# Side-chain replacements at an antibody interface with acyl-CoA-binding protein

A single lysine stood out on the modelled binding site of the acyl-CoA-binding protein homolog from Manduca sexta. The starting antibody Fv surrounded it with an acidic side chain, an amide and backbone hydrogen bonds, all from the heavy chain.

Target sequence: MSLQEQFDQAASNVRNLKSLPSDNDLLELYALFKQASAGDADPANRPGLLDLKGKAKFDAWHKKAGLSKEDAQKAYIAKVESLIASLGLQ

Starting Fv: VH: QVQLVQSGAEVKKPGASVKVSCKASGYTFTDYDINWVRQAPGQGLEWMGDIYIKLGIAQYDKKFQGRVTMTRDTSISTAYMELSRLRSDDTAVYYCARSFAKRPVFNDMDVWGQGTTVTVSS VL: DIQMTQSPSFLSASVGDRVTITCRASQGIMMGLAWYQQKPEKAPKRLIYAAKYLQSGVPSRFSGSGSGTEFTLTISSLQPEDFATYYCQQAFSSPLTFGQGTKLEIK

Computed backbone of the complex, before any changes:
């Protein structure tokens, strides 16, 4: 399978985990997903002071700056494999 | 039992303001956001904004920015939405609905109030 | 803003039928999708969150699937109390947005 096909399979597998991942694991998945799909976060687009959840998500994504989209895909796949090991698939 | 109970129906004239209350019970009020969602007659659901209850920090959809204010009083577990400069197309049912504040990634709404009908007519 | 497109807008079905409602997001939302049921003159009720997880107290005949941009709600054997309007909602980013709704009526 291509890297892209493996990434797509990981995204499907995360939806089939026996339980929803922890809030921290969801945030890590979000950050890697955004880095893989959109590349580096643009600091000019950081959500304003009033959007607390948006700021948390943006800051997590921004910490991935410098990972290529391909390396973010690999990291996403590895994270999902770790979650399968700990939570199980349905 | 987790519950959100809203204030009663309102009839307003264009140019007026309306303030809808949403009283929470059966859970730790400060662990949640309160969203406000409206539904015009025969129409779908429209998100207006939310308020992070613990700190009283609100955000609004751009469509309502400048006309809506969302507040809360934690001593009585009550959230409020005030919409000013009412127009006839603000006629809708207004819902409050909670989202778990500690889940930043997904903001879905597990418990809804019964709705408050606001009618704006001359 | 993320647009949510539901299909069909209207569905007529019989008790016992298998019903599928689809929802498409204008961009990827991971598993950040919820499904709501709304009966006439009632508030919406969350059925499903994070694309597939059933709300406590929701019958197991309801199921959700999908990922990325394409999502489905399935009712495996339609019951009389299931005639309602169904909405999907992307829960991924503000502003939160809903599909236009699917009205499910008895045939």
């Amino acid at each position: 399978m291509s890297l892209q096909e493996q990434f797509d399979q990981a995204a499907s597998n995360v939806r089939n985990l026996k339980s929803l991942p922890s809030d921290n694991d969801l945030l890590e998945l979000y950050a890697l997903f955004k880095q893989a799909s959109a590349g580096d976060a643009d600091p000019a687009n950081r959500p304003g002071l009033l959007d607390l959840k948006g700021k948390a998500k943006f800051d997590a994504w921004h910490k991935k700056a410098g990972l290529s989209k391909e390396d973010a895909q690999k990291a996403y796949i590895a994270k999902v494999e770790s979650l399968i090991a700990s939570l199980g698939l349905q | 039992q987790v519950q959100l109970v809203q204030s009663g129906a309102e009839v307003k004239k264009p140019g007026a303001s309306v303030k809808v209350s949403c009283k929470a019970s059966g859970y730790t009020f400060t662990d949640y956001d309160i969203n406000w969602v409206r539904q015009a007659p025969g129409q779908g659901l429209e998100w207006m904004g939310d308020i992070y209850i613990k700190l009283g920090i609100a955000q609004y959809d751009k469509k309502f920015q400048g006309r809506v204010t969302m507040t809360r009083d934690t001593s009585i577990s009550t959230a409020y939405m005030e919409l000013s400069r009412l127009r006839s197309d603000d006629t809708a049912v207004y819902y409050c609905a909670r989202s778990f504040a500690k889940r930043p990634v997904f903001n879905d709404m597990d418990v809804w109030g019964q709705g408050t009908t606001v009618t704006v007519s001359s | 803003d993320i647009q949510m497109t539901q299909s069909p807008s209207f569905l007529s079905a019989s008790v016992g039928d298998r019903v599928t409602i689809t929802c498409r997001a204008s961009q990827g939302i991971m598993m950040g999708l919820a499904w709501y049921q709304q009966k006439p003159e009632k508030a919406p009720k969350r059925l499903i969150y994070a694309a597939k997880y059933l709300q406590s107290g929701v019958p197991s005949r309801f199921s959700g699937s999908g990922s990325g941009t394409e999502f489905t709600l399935t009712i495996s054997s339609l019951q009389p109390e299931d005639f309602a309007t169904y909405y999907c909602q992307q829960a991924f980013s503000s502003p939160l947005t809903f599909g236009q709704g699917t009205k499910l009526e008895i045939k």

That lysine was target K53, held by heavy D33 and the CDR-H3 loop. The same loop lay against target D23, L26, L27 and Y30, while the light chain covered target Y30, F33 and much of the stretch from V14 to P21. Numbering is sequential along each chain and follows no antibody scheme.

All structures and binding verdicts here came from computation, not from experiment. Each mutant was built from, and compared with, the best design up to that point, called the working design.

## Mutant 1

Heavy R103K + light M30Y was predicted to bind worse than the starting design and was dropped. Heavy R103 had formed a salt bridge with target D23, and light M30 had rested against target L29, Y30 and F33. Lysine kept the charge and tyrosine added bulk, but the mutant could not be placed reliably, so its contacts offered no explanation.

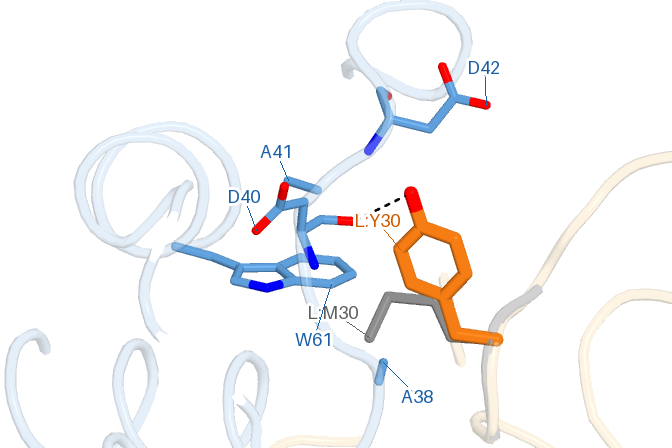
Light M30Y, with the old binder laid onto the new pose, showing the old side chain in gray, the new in orange and target A38, D40, A41, D42 and W61 in blue. These views use one predicted model apiece and draw its polar contacts as dashes; only those that persist from model to model count as bonds in the text.

## Mutant 2

Heavy A101D + heavy N107Q was expected to reduce affinity and was not kept. Heavy A101 had only grazed target K53, whereas heavy N107 had hydrogen-bonded to it. A longer amide or a new charge may have disturbed the loop around the lysine, although the resulting pose was too uncertain to tell.

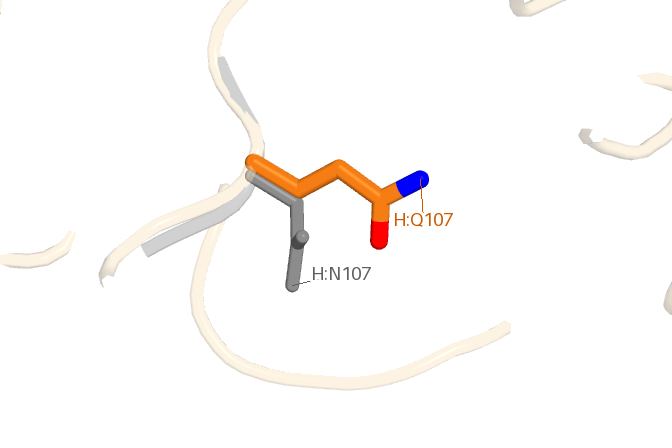
Heavy N107Q, with the old binder laid onto the new pose and no target residue near enough to draw.

## Mutant 3

Heavy V105S + light M30P was inferior by the score, leaving the working design unchanged. Heavy V105 had covered target L26, L27 and Y30, and light M30 the adjoining hydrophobic surface. Serine offers less nonpolar area and proline constrains the backbone. Either could have mattered, but no dependable pose emerged.

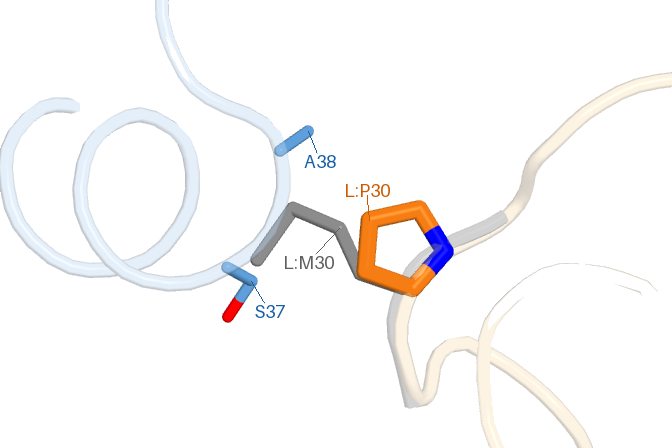
Light M30P near target S37 and A38, with the old binder laid onto the new pose.

## Mutant 4

Heavy P104G + light M30E was expected to be a weaker binder and was discarded. Heavy P104 had touched target K53. Glycine may have loosened that loop, and glutamate would plausibly be costly to bury where methionine had met target L29, Y30 and F33. The new binding geometry remained unresolved.

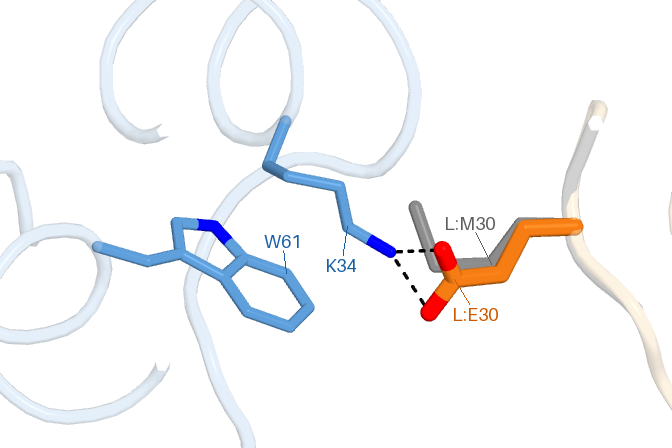
Light M30E near target K34 and W61, with the old binder laid onto the new pose.

## Mutant 5

Heavy P104V + light K52N was predicted to bind far better and became the working design. Valine kept the proline's contact with target K53 and also reached L27. In CDR-L2, asparagine exchanged the lysine's hydrogen bond with target Q90 for bonds to N16 and the R15 backbone, while light M31 lost contact with target R15. Both a less constrained CDR-H3 and a shorter polar side chain in CDR-L2 could have helped, but their contributions were not separated.

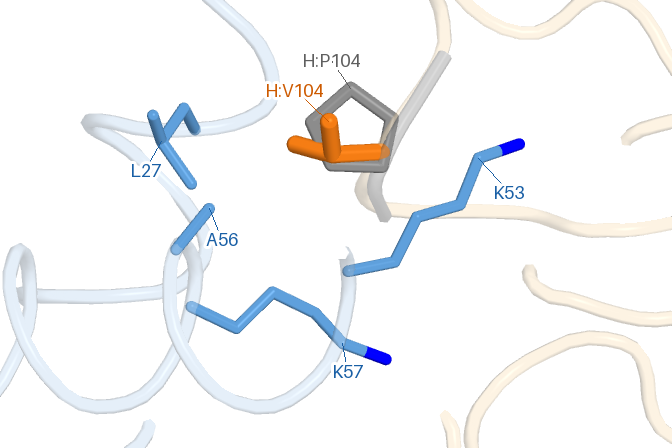
Heavy P104V beside target L27, K53, A56 and K57.

## Mutant 6

Heavy V104I + light N52K was expected to leave affinity about the same and was not adopted. Isoleucine added a contact with target A56, and lysine bonded to target Q90 in place of N16. Elsewhere, light S67 gained a hydrogen bond to target R15, but light M30 lost its contacts with target R15, L29 and F33. Gains and losses may have cancelled.

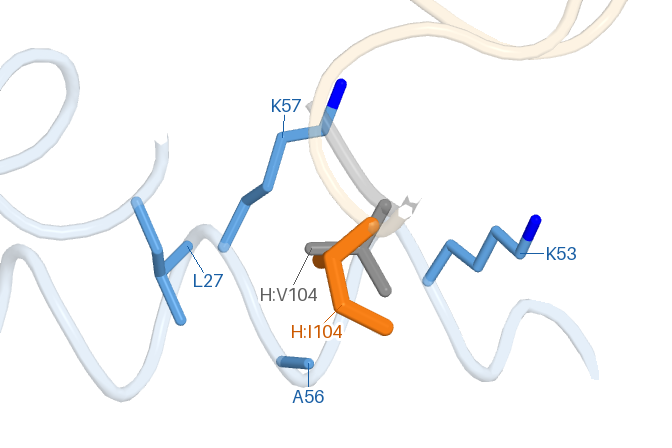
Heavy V104I beside target L27, K53, A56 and K57.

## Mutant 7

Light M31I was slightly superior by the score and was carried forward. Methionine at this CDR-L1 position had touched target V14 and L26, whereas isoleucine met V14 and R15. Light A51 and N52 also settled against target R15, and light Y53 bonded to the target V14 backbone. Hydrogen bonds to R15 were lost, however, which may explain the small margin.

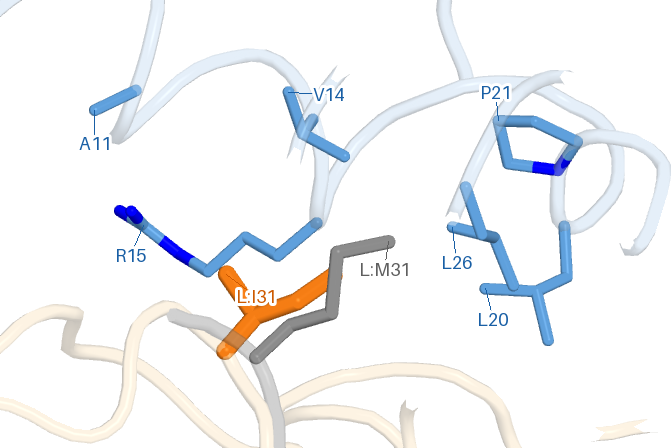
Light M31I among target A11, V14, R15, L20, P21 and L26.

## Mutant 8

Heavy N107D + light F92L was predicted to strengthen binding, and both replacements entered the working design. Aspartate turned the hydrogen bond with target K53 into a salt bridge. Leucine in CDR-L3 preserved the contact with target Y30 and the backbone hydrogen bond to K57, and heavy V105 gained its own backbone bond to that residue. Charge pairing without added length was a plausible cause, although neither replacement was tested alone.

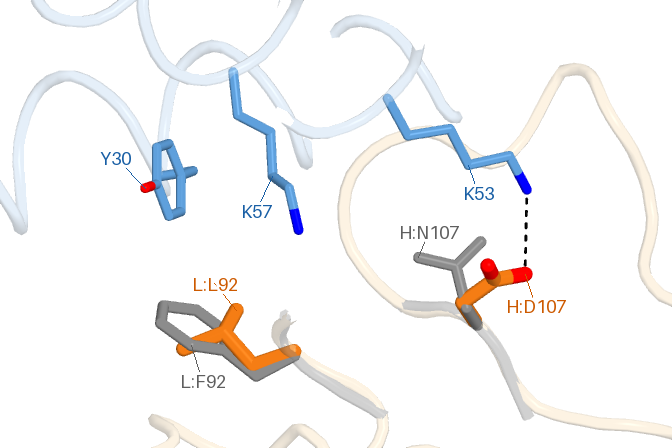
Light F92L and heavy N107D with target Y30, K53 and K57.

## Mutant 9

Heavy A101G + heavy V104P was expected to be a far weaker binder and was rejected. Heavy position 101 remained at the fringe of target K53. Heavy V104 by now lay against target K53 and K57, but proline met D23 and L27 instead, and heavy V105 lost target Y30. The two backbone changes may have reseated the loop less favorably.

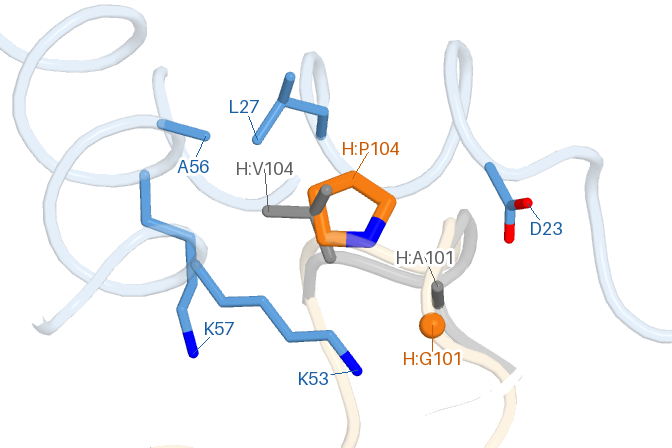
Heavy V104P and A101G with target D23, L27, K53, A56 and K57.

## Mutant 10

Heavy V104D was expected to reduce affinity sharply, so valine stayed. The contacts with target K53 and K57 disappeared, and the carboxylate sat close to target D23. Despite the nearby lysines, this position appeared unsuited to an acid, probably through both charge repulsion and lost nonpolar contact.

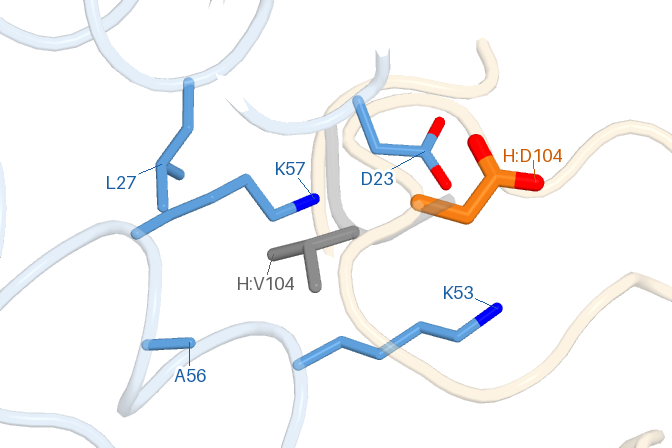
Heavy V104D beside target D23, L27, K53, A56 and K57.

## Mutant 11

Heavy R103K + light M30L was predicted to weaken binding and was set aside. Lysine retained the backbone hydrogen bond to target K53 but lost the arginine's salt bridge with D23 and its contact with L20. Leucine met target Y30 and F33 as methionine had. The contacts therefore suggested, without proving, that positive charge alone could not substitute for arginine's reach.

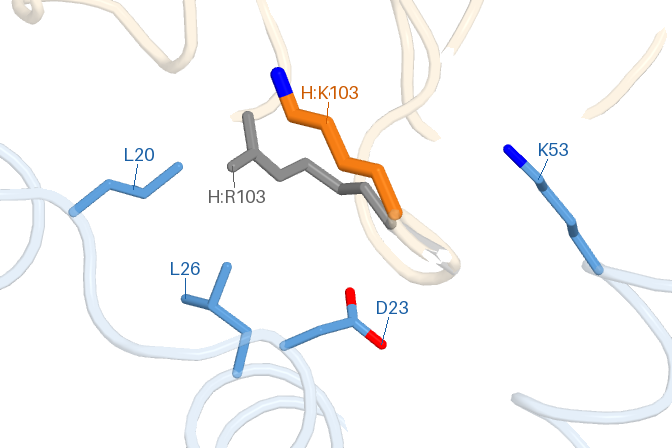
Heavy R103K with target L20, D23, L26 and K53.

## Mutant 12

Heavy R103L + light I31L was far inferior by the score and was not retained. Heavy L103 lost target L20 and put a nonpolar group against D23, where the salt bridge had been. Light L31 still touched target V14 and R15, while heavy V105 lost target Y30. Depriving the acid of its partner probably contributed, though the light-chain replacement could not be excluded.

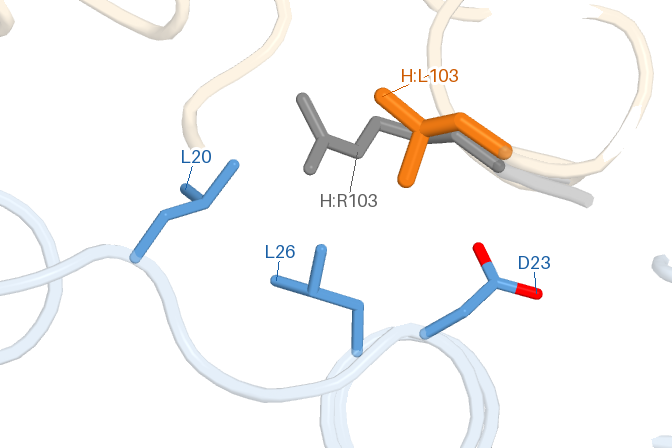
Heavy R103L with target L20, D23 and L26.

## Mutant 13

Light I31F was predicted to bind about as well as the working design, which kept its isoleucine. The ring maintained contact with target V14 and R15 and extended to L26, but heavy F106 lost its own contact with that leucine. The site seemed to accept a larger hydrophobic group without rewarding it.

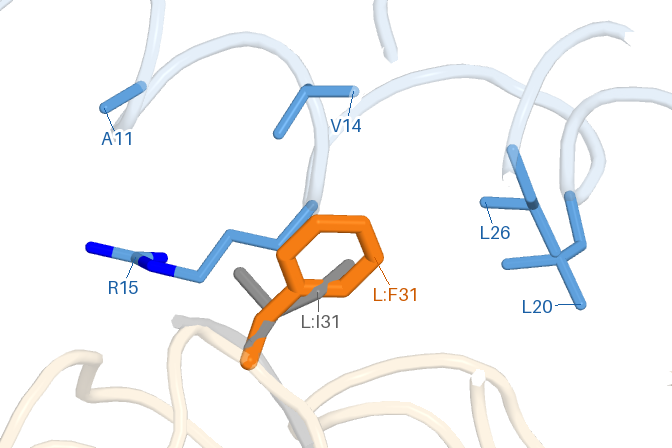
Light I31F among target A11, V14, R15, L20 and L26.

## Mutant 14

Light Y53L was predicted to bind far worse and was discarded. This CDR-L2 tyrosine had lain along target R15, L17, S19 and L20 and hydrogen-bonded to the backbone of V14 and L17. Leucine kept only the L20 contact. The target loop apparently favored a broad ring bearing a polar group, although the roles of ring and hydroxyl were not distinguished.

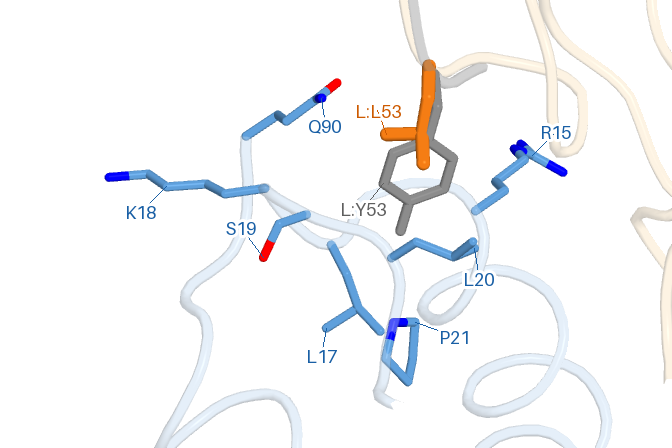
Light Y53L with target R15, L17, K18, S19, L20, P21 and Q90.

## Mutant 15

Heavy V104P + light M30F was predicted to weaken binding greatly and went no further. Phenylalanine added target L29 and Y76 to the methionine's contacts. Proline again lay against target D23 and L27, and heavy V105 again lost target Y30. The resemblance to mutant 9 implicated proline, leaving the effect of phenylalanine unknown.

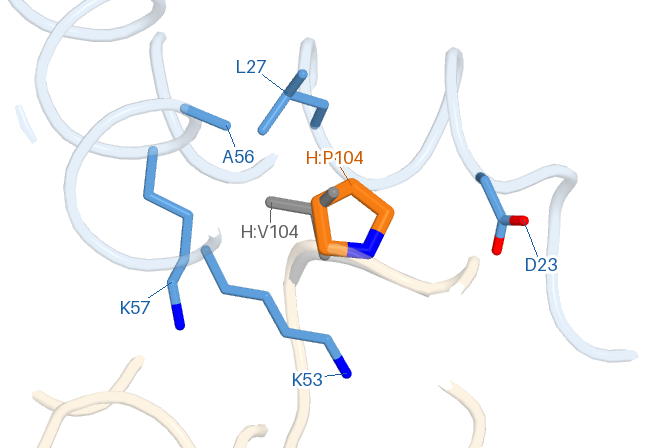
Heavy V104P beside target D23, L27, K53, A56 and K57.

## Mutant 16

Light I31Y + light L92S was expected to be a weaker binder, and neither replacement was kept. Tyrosine touched target R15 but no longer V14. Serine preserved the backbone bond to target K57 but gave up Y30, as did heavy V105. Reduced hydrophobic coverage at either site could have accounted for the decline.

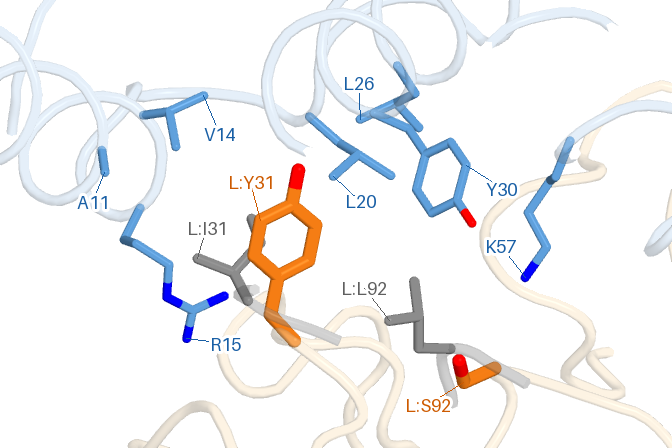
Light I31Y and L92S with target residues including V14, R15, Y30 and K57.

## Mutant 17

Heavy A101G + heavy V104F was inferior by the score, and the working design stood. Glycine, like alanine, scarcely met target K53. Phenylalanine touched target K53 and A56 rather than K53 and K57, and made a backbone hydrogen bond to D23, while heavy R103 lost its salt bridge. The loop may have accommodated the ring at that bridge's expense, though glycine could also have played a part.

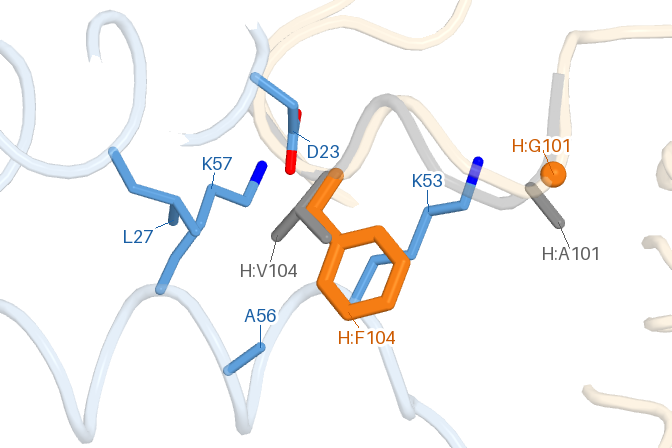
Heavy V104F and A101G with target D23, L27, K53, A56 and K57.

## Mutant 18

Heavy V104G + light N52K was expected to reduce affinity greatly and was rejected. Valine had contacted target K53 and K57, and asparagine target R15 and N16, but the mutant gave no trustworthy pose for comparison. Because light K52 had been tolerated alongside heavy I104 in mutant 6, glycine was the likelier cause.

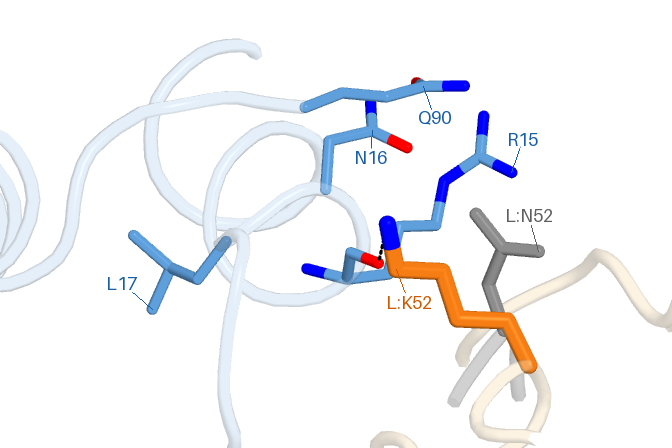
Light N52K with target R15, N16, L17 and Q90.

## The final design and the preferences of the site

The best design was mutant 8, which carried heavy P104V + N107D and light M31I + K52N + F92L. It was predicted to bind far better than the starting Fv, and its interface was modelled with confidence.

Final Fv: VH: QVQLVQSGAEVKKPGASVKVSCKASGYTFTDYDINWVRQAPGQGLEWMGDIYIKLGIAQYDKKFQGRVTMTRDTSISTAYMELSRLRSDDTAVYYCARSFAKRVVFDDMDVWGQGTTVTVSS VL: DIQMTQSPSFLSASVGDRVTITCRASQGIMIGLAWYQQKPEKAPKRLIYAANYLQSGVPSRFSGSGSGTEFTLTISSLQPEDFATYYCQQALSSPLTFGQGTKLEIK

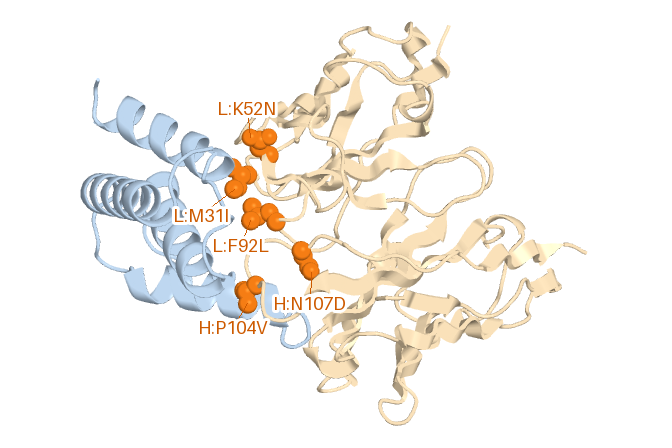
The whole final complex, with the target in pale blue, the binder in pale orange and the side chains that differ from the start as orange spheres.

The predictions favored charge pairing beside a hydrophobic patch. Target K53 was met by aspartates at heavy 33 and 107, and target D23 by arginine at heavy 103. Heavy 104 was best served by a branched aliphatic residue, valine or possibly isoleucine. Nonpolar side chains at heavy 105 and 106 and light 30 and 92 covered target L26, L27, Y30 and F33, although none of these positions was varied alone.

Along target V14 to L20, the predictions favored tyrosine at light 53 and a hydrophobic residue, isoleucine or phenylalanine, at light 31. Asparagine at light 52 supplied a hydrogen bond to target N16 but was not shown to be essential.

The clearest choices to avoid were aspartate at heavy 104 and leucine at light 53, each tested alone. Paired replacements also argued, less directly, against proline, glycine or phenylalanine at heavy 104, against giving up heavy R103, and against small polar or charged residues over the hydrophobic surface around target Y30.